Designing a minibinder against a cupin domain

An isoleucine on a β-strand of the target, a cupin type-2 domain-containing protein, lies beneath two helices of a 67-residue minibinder. All structures and outcomes here are computational predictions, untested by experiment.

Target sequence: MVKKASGDGYIQAMDGIGRKTLVYGMNTMMTEFRLKKGKTLPAHKHPQEQTGYLVSGHIILTIDGEPYDMKPGDSWSIPGNVEHGAAILEDSVAVEVFSPAREDYKPQA

Starting binder: SPERVAKTKRAAMKILRIYDRIPGKDPEAEEAALELARQFADELTEEERQEVLAAFAEEVRRNGGRR

Modelled complex:
Amino acid sequence: MVKKASGDGYIQAMDGIGRKTLVYGMNTMMTEFRLKKGKTLPAHKHPQEQTGYLVSGHIILTIDGEPYDMKPGDSWSIPGNVEHGAAILEDSVAVEVFSPAREDYKPQA
Amino acid sequence: SPERVAKTKRAAMKILRIYDRIPGKDPEAEEAALELARQFADELTEEERQEVLAAFAEEVRRNGGRR
């Protein structure tokens, strides 16, 4: 599966938080998040492990109750079922990979 | 547990420190950082929240106390 860059396919996961499923296979799913300055993502968890990379912006990422100051080029790994959240200090773009693929994030037919 | 409370206090302090180091502070960035810190503070008593705020204010005063 190959997907070219476009402005299409973003959904508003919550106010100021856009999500786009980029590509996926049997075991991994890559998503892009567009995060508006001033928003806070409450702590949540899910079964899938995720790794991420901050493409642009500035966020505080919390993992298992520990805050991390994340700037462009920084990356993270969050084990499955570990609580995580964020505060968005600047308009940000992050790319995240989930394993296994998140069925709830797959585009509907 | 006392360990979870101590961890939560340190987390709230760390969030405030990250915010305080941002050059050219932005009200929206401040609001986001404080809301995140408040979510940790919801697990604390009022006395514990006051302790965190006092510790941060003292730290800011020491760092800016070169004034």
């Amino acid at each position: 599966m190959v997907k070219k860059a476009s402005g299409d396919g973003y959904i508003q996961a919550m106010d100021g938080i856009g999500r786009k499923t980029l590509v996926y296979g049997m075991n991994t799913m890559m998503t892009e998040f567009r995060l508006k300055k001033g928003k806070t993502l409450p702590a949540h968890k899910h079964p899938q492990e995720q790794t991420g990379y901050l493409v642009s912006g500035h966020i505080i990422l919390t993992i298992d109750g520990e805050p991390y100051d994340m700037k462009p080029g920084d990356s993270w790994s969050i084990p499955g079922n570990v609580e995580h959240g964020a505060a968005i200090l600047e308009d940000s773009v992050a790319v995240e990979v989930f394993s296994p693929a998140r069925e709830d994030y797959k585009p509907q037919a | 547990s006392p360990e979870r409370v101590a961890k939560t206090k340190r987390a709230a302090m760390k969030i405030l420190r990250i915010y305080d180091r941002i050059p050219g502070k932005d009200p929206e960035a401040e609001e986001a950082a404080l809301e995140l810190a408040r979510q940790f503070a919801d697990e604390l008593t009022e006395e514990e929240r006051q302790e965190v705020l006092a510790a941060f204010a003292e730290e800011v005063r020491r760092n800016g106390g070169r004034r």

That isoleucine is target Ile60. Each candidate mutates the binder and is compared with the working design, the best so far.

Problem 1. R21L replaces helix 1's Arg21, salt-bridged to target Asp69. A33V enlarges helix 2's Ala33, which grazes target Ile60, Ala87 and Leu89. Is this candidate predicted to bind more tightly?

Solution. No, less tightly. Leu21 finds no lasting partner and Val33 still only grazes the target. Losing the salt bridge is a plausible cause.

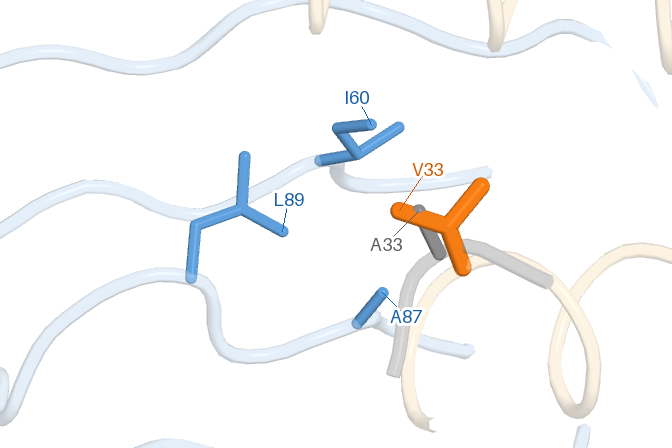
A33V, with the old side chain gray, the new one orange, and target Ile60, Ala87 and Leu89 blue. Dashes in these pictures mark polar contacts in a single prediction; the text follows the consensus of the predictions, so the two can differ.

Problem 2. Binder Gln39, on helix 2, skims target Thr40 through Ala43; helix 3's Ala54 has no stable contact. Report the expected outcome of Q39M with A54V.

Solution. Likely comparable, so neither is kept. Met39 rests against target Thr40 and Pro42 without evident benefit, and Val54 stays uninvolved.

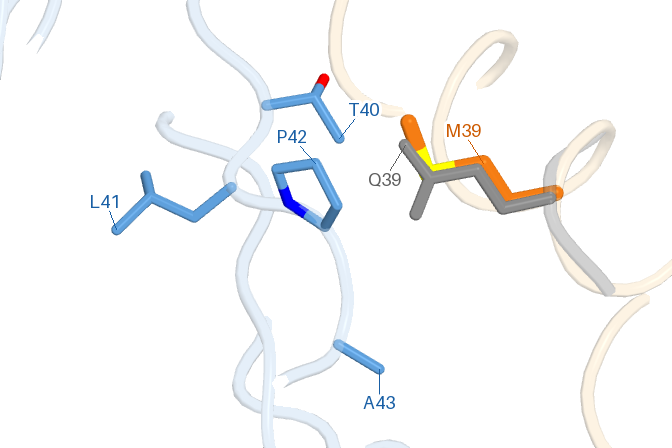
Q39M beside target Thr40, Leu41, Pro42 and Ala43.

Problem 3. Helix 1's Ile15 lies against target Ile60 and Pro67, while binder loop residue Asp26 pairs with target Lys37. What do I15S and D26L do to binding?

Solution. They greatly weaken predicted binding, leaving no reliable bound arrangement. Serine probably gives up hydrophobic contact, and leucine cannot form the salt bridge.

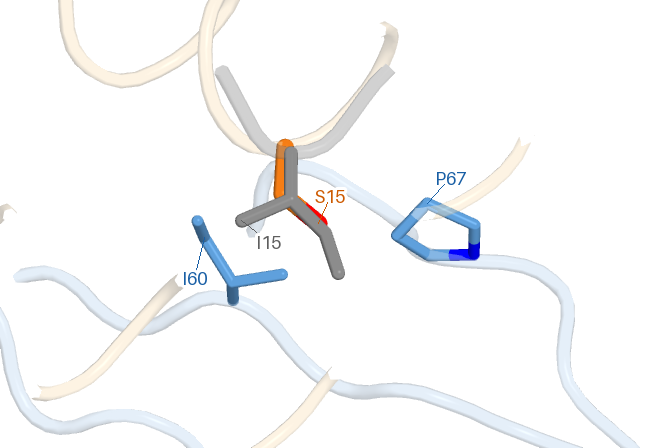
I15S beside target Ile60 and Pro67.

Problem 4. I15A shortens the same isoleucine, and E35R replaces helix 2's Glu35, which touches target Thr40. How is predicted binding affected?

Solution. Very negatively; the binder cannot be placed with confidence. Alanine may leave a hydrophobic gap, though the charge reversal could also contribute.

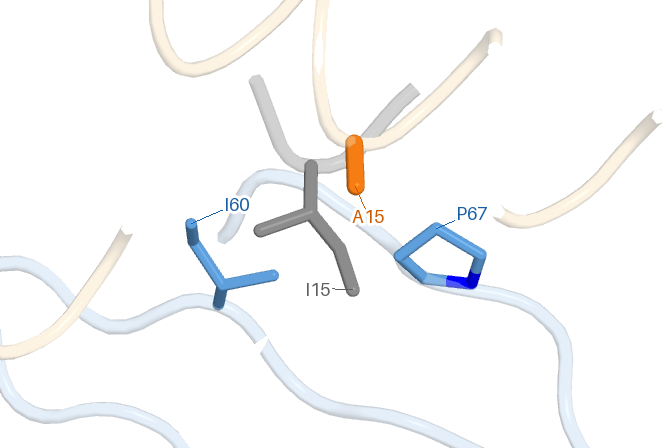
I15A beside target Ile60 and Pro67.

Problem 5. Helix 1's Lys14 pairs with target Glu66 and hydrogen-bonds to Pro67's backbone. Binder Arg21 pairs with target Asp69, and helix 2's Phe40 covers target Thr62 and Gly65. With K14Y, R21I and F40T, does the binder hold on more tightly?

Solution. Seemingly not; its modelled grip loosens sharply, and its position becomes uncertain. Removing two salt bridges and an aromatic contact together probably costs too much.

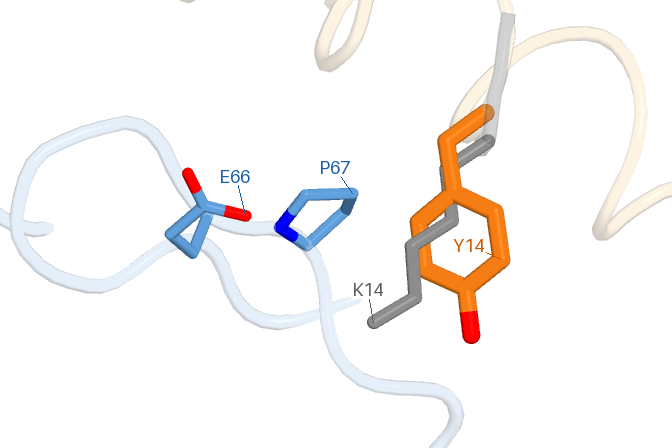
K14Y beside target Glu66 and Pro67.

Problem 6. P2E and D20R on helix 1, and A54E on helix 3, change residues without lasting target contacts. Is tighter binding predicted?

Solution. No, it is about as tight, and the working design stands. The new residues remain off the interface. Binder Asp26 and Glu28 lose some contact with target Lys37, at little apparent cost.

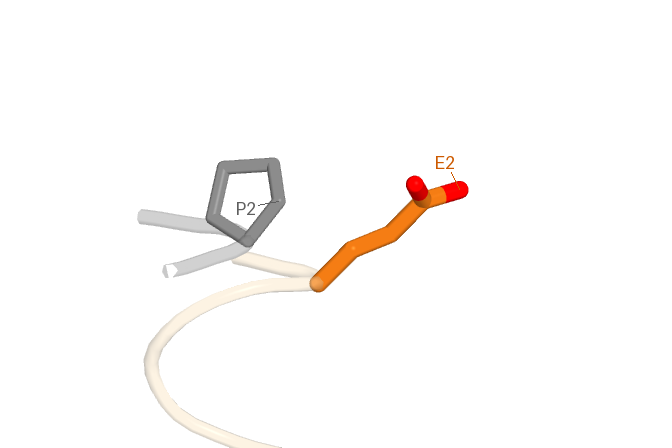
P2E, with no target residue close enough to draw.

Problem 7. On helix 2, Glu28 pairs with target Lys37, Leu36 nestles among target Thr40, Ile60, Thr62, Ala86 and Ala87, and Gln39 skims the surface. Report the expected outcome of E28K, L36I and Q39F.

Solution. Likely severely impaired, with no trustworthy complex. Lys28 may repel target Lys37, and β-branched isoleucine or bulky phenylalanine may fit poorly; their effects cannot be separated.

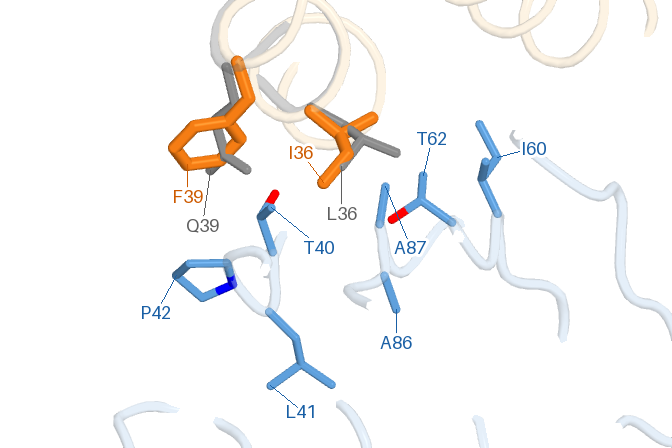
L36I and Q39F near target Thr40, Pro42, Ile60, Thr62 and Ala87.

Problem 8. Helix 1's Ala12 has no stable contact, while binder Glu35 touches target Thr40 and Gln39 brushes it. What do A12R, E35A and Q39M do to binding?

Solution. They weaken predicted binding drastically, and no dependable placement emerges. Q39M is tolerated in candidate 2, which suggests the other mutations or the combination, but no contacts are available to settle it.

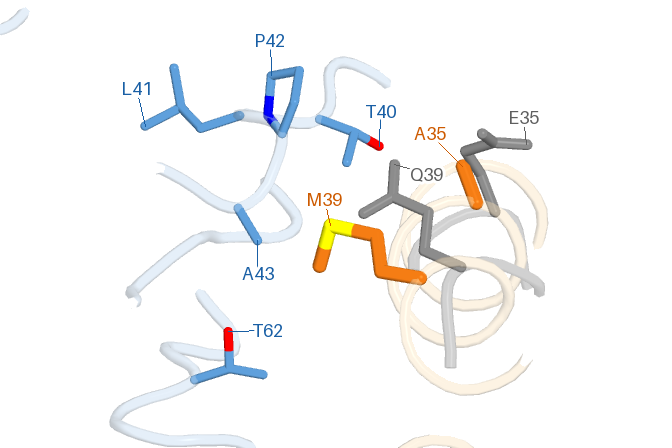
Q39M and E35A near target Thr40, Pro42 and Thr62.

Problem 9. A11E replaces helix 1's Ala11, which meets target Pro67, and E35G removes the side chain lying on target Thr40. How is predicted binding affected?

Solution. Negatively. Glu11 makes no lasting contact, Gly35 hardly reaches Thr40, and binder Lys7 and Lys14 lose their hydrogen bonds to the target backbone. A charge may suit the proline's nonpolar ring poorly, and glycine may destabilize helix 2.

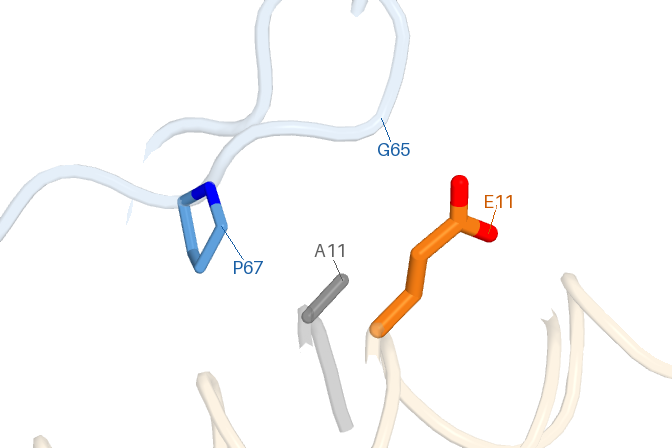
A11E beside target Gly65 and Pro67.

Problem 10. Binder Ile15 and Leu36 both press on target Ile60, which Ala33 only brushes. With I15M, A33T and L36F, does the binder hold on more tightly?

Solution. Seemingly not; its computed grip is far looser, with no convincing orientation. Methionine and phenylalanine are still hydrophobic, so shape may matter here too.

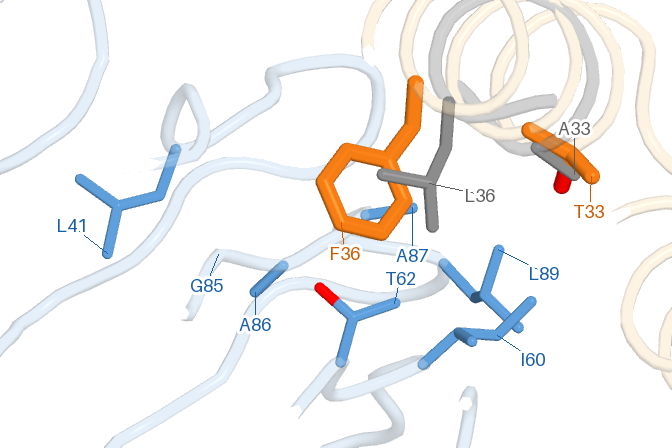
L36F and A33T near target Ile60, Thr62, Ala87 and Leu89.

Problem 11. R21L, E35P and F40Q replace the binder's partners for target Asp69, Thr40 and Thr62, respectively. Is this candidate predicted to bind more tightly?

Solution. No, far less tightly, and where it sits is unclear. Proline probably disrupts helix 2, compounding the loss of a salt bridge and an aromatic ring.

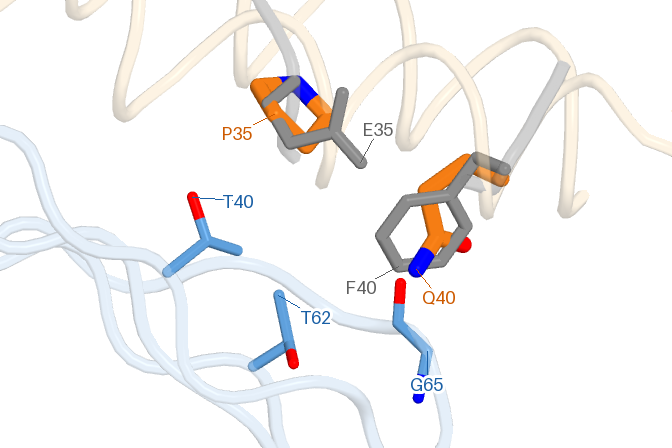
F40Q and E35P beside target Thr40, Thr62 and Gly65.

Problem 12. Binder Glu28 pairs with target Lys37. Ala32, a turn along helix 2, sits against target Gly38 and makes a backbone hydrogen bond to Thr40. Report the expected outcome of E28Y with A32Y.

Solution. Likely much impaired, without a credible bound structure. Tyrosine is probably too large for the close approach at position 32, and position 28 loses its charge.

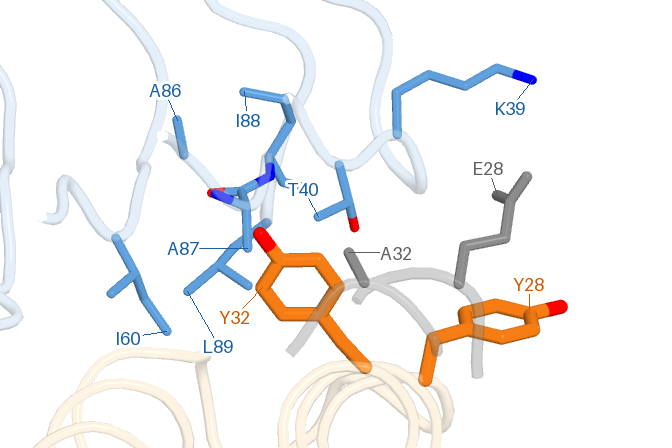
A32Y and E28Y, overlaid on the earlier design's pose, near target Lys39, Thr40, Ile60 and Ala87.

Problem 13. P2E in helix 1, P23A in the following loop and E46K in helix 3 all replace residues lacking stable target contacts. What do they do to binding?

Solution. They strengthen predicted binding, and all three enter the working design. None engages the target, and binder Lys14 loses its backbone hydrogen bond, while Ile15 and Ile22 slip off target Ile60 and His58. The contacts do not explain the gain.

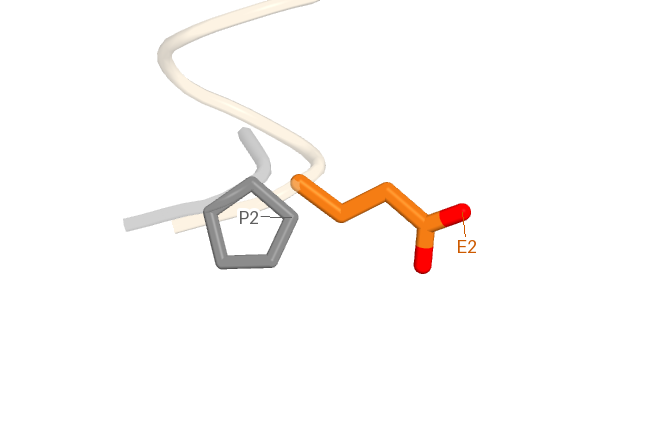
P2E, with no target residue within drawing range.

Problem 14. Binder Lys14 pairs with target Glu66, Ile15 touches target Pro67, and helix 2's Ala29 meets target Leu89. How is predicted binding affected by K14N, I15E and A29E?

Solution. Very negatively, leaving no well-defined complex. A salt bridge is removed, and burying two carboxylates against nonpolar residues is probably costly.

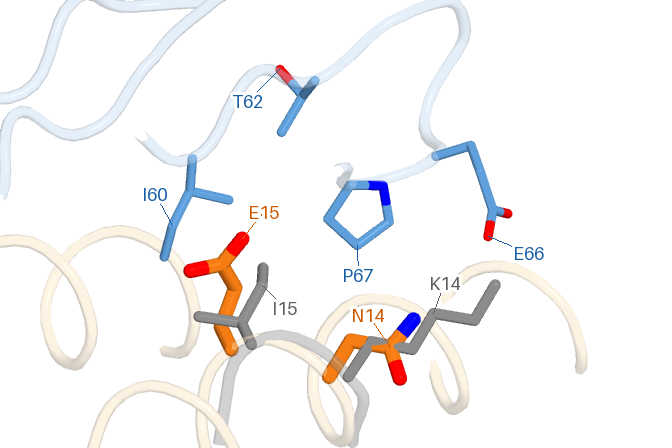
K14N and I15E, overlaid on the earlier design's pose, near target Ile60, Thr62, Glu66 and Pro67.

Problem 15. Helix 1's Lys7 now forms a salt bridge and a hydrogen bond with target Asp64; binder Ala33 still grazes target Ile60, Ala87 and Leu89. With K7F and A33I, does the binder hold on more tightly?

Solution. Seemingly not; its predicted grip loosens greatly. Phe7 lies against target Gly65 and Glu66, and Ile33 reaches target Ile60 and Leu89, but binder Ile22 and Leu36 lose target Leu89 and Thr40. The added bulk may displace neighbors while the polar anchor is sacrificed.

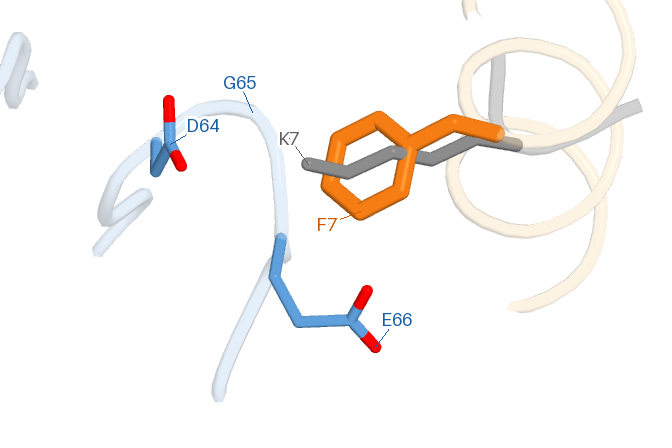
K7F beside target Asp64, Gly65 and Glu66.

Problem 16. D26Q neutralizes the loop aspartate paired with target Lys37, and E35L replaces the glutamate on target Thr40. Is this candidate predicted to bind more tightly?

Solution. No, much less tightly. Gln26 hydrogen-bonds to target Glu90 instead. Leu35 still touches target Thr40, but binder Ala32 and Leu36 lose their hold on it. Without the loop's salt bridge, helix 2 may shift.

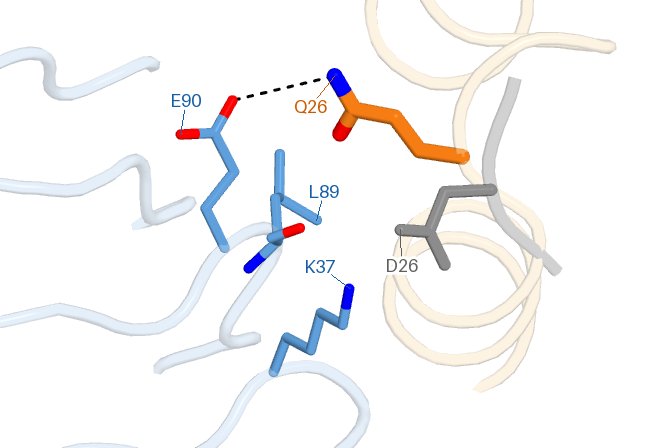
D26Q beside target Lys37, Leu89 and Glu90.

Problem 17. On helix 2, Glu35 touches target Thr40, and Ala37 has no stable contact. Report the expected outcome of E35A with A37F.

Solution. Likely improved, and both are kept. Ala35 only brushes Thr40 and Phe37 stays off the target, so contacts offer no explanation. Phe37 might steady the binder's fold, but neither mutation is tested alone, and E35A also appears in the much poorer candidate 8.

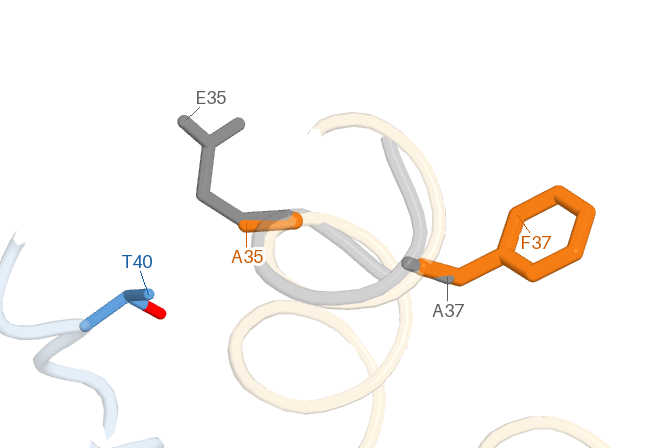
E35A and A37F with target Thr40.

Candidate 17 is the best overall. It carries P2E, P23A, E35A, A37F and E46K, and is predicted to bind far better than the start, with a confidently modelled interface.

Final binder: SEERVAKTKRAAMKILRIYDRIAGKDPEAEEAALALFRQFADELTKEERQEVLAAFAEEVRRNGGRR

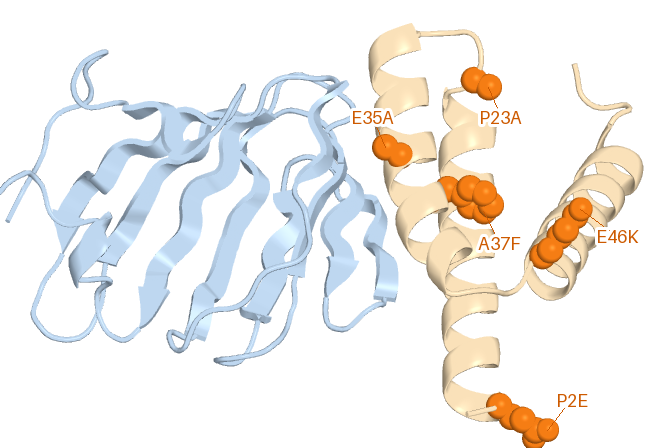
The final complex, with the target pale blue, the binder pale orange and side chains that differ from the start as orange spheres.

The predictions favor a closely fitted hydrophobic center: binder Ile15, Ile18 and Ile22 on target Pro67, Ile60 and Leu89, with binder Leu36 and Phe40 around target Thr62. They favor small side chains at binder positions 11, 29, 32 and 33. Around that center they favor complementary charges, with binder Lys7, Lys14, Arg21 and Asp26 facing target Asp64, Glu66, Asp69 and Lys37, respectively.

Because mutations come in groups, these preferences are inferences. The predicted gains leave those residues in place and change mostly positions away from the target. The changes to avoid appear to be removing those charges, making the center polar, crowding its small residues, and putting proline or glycine into helix 2.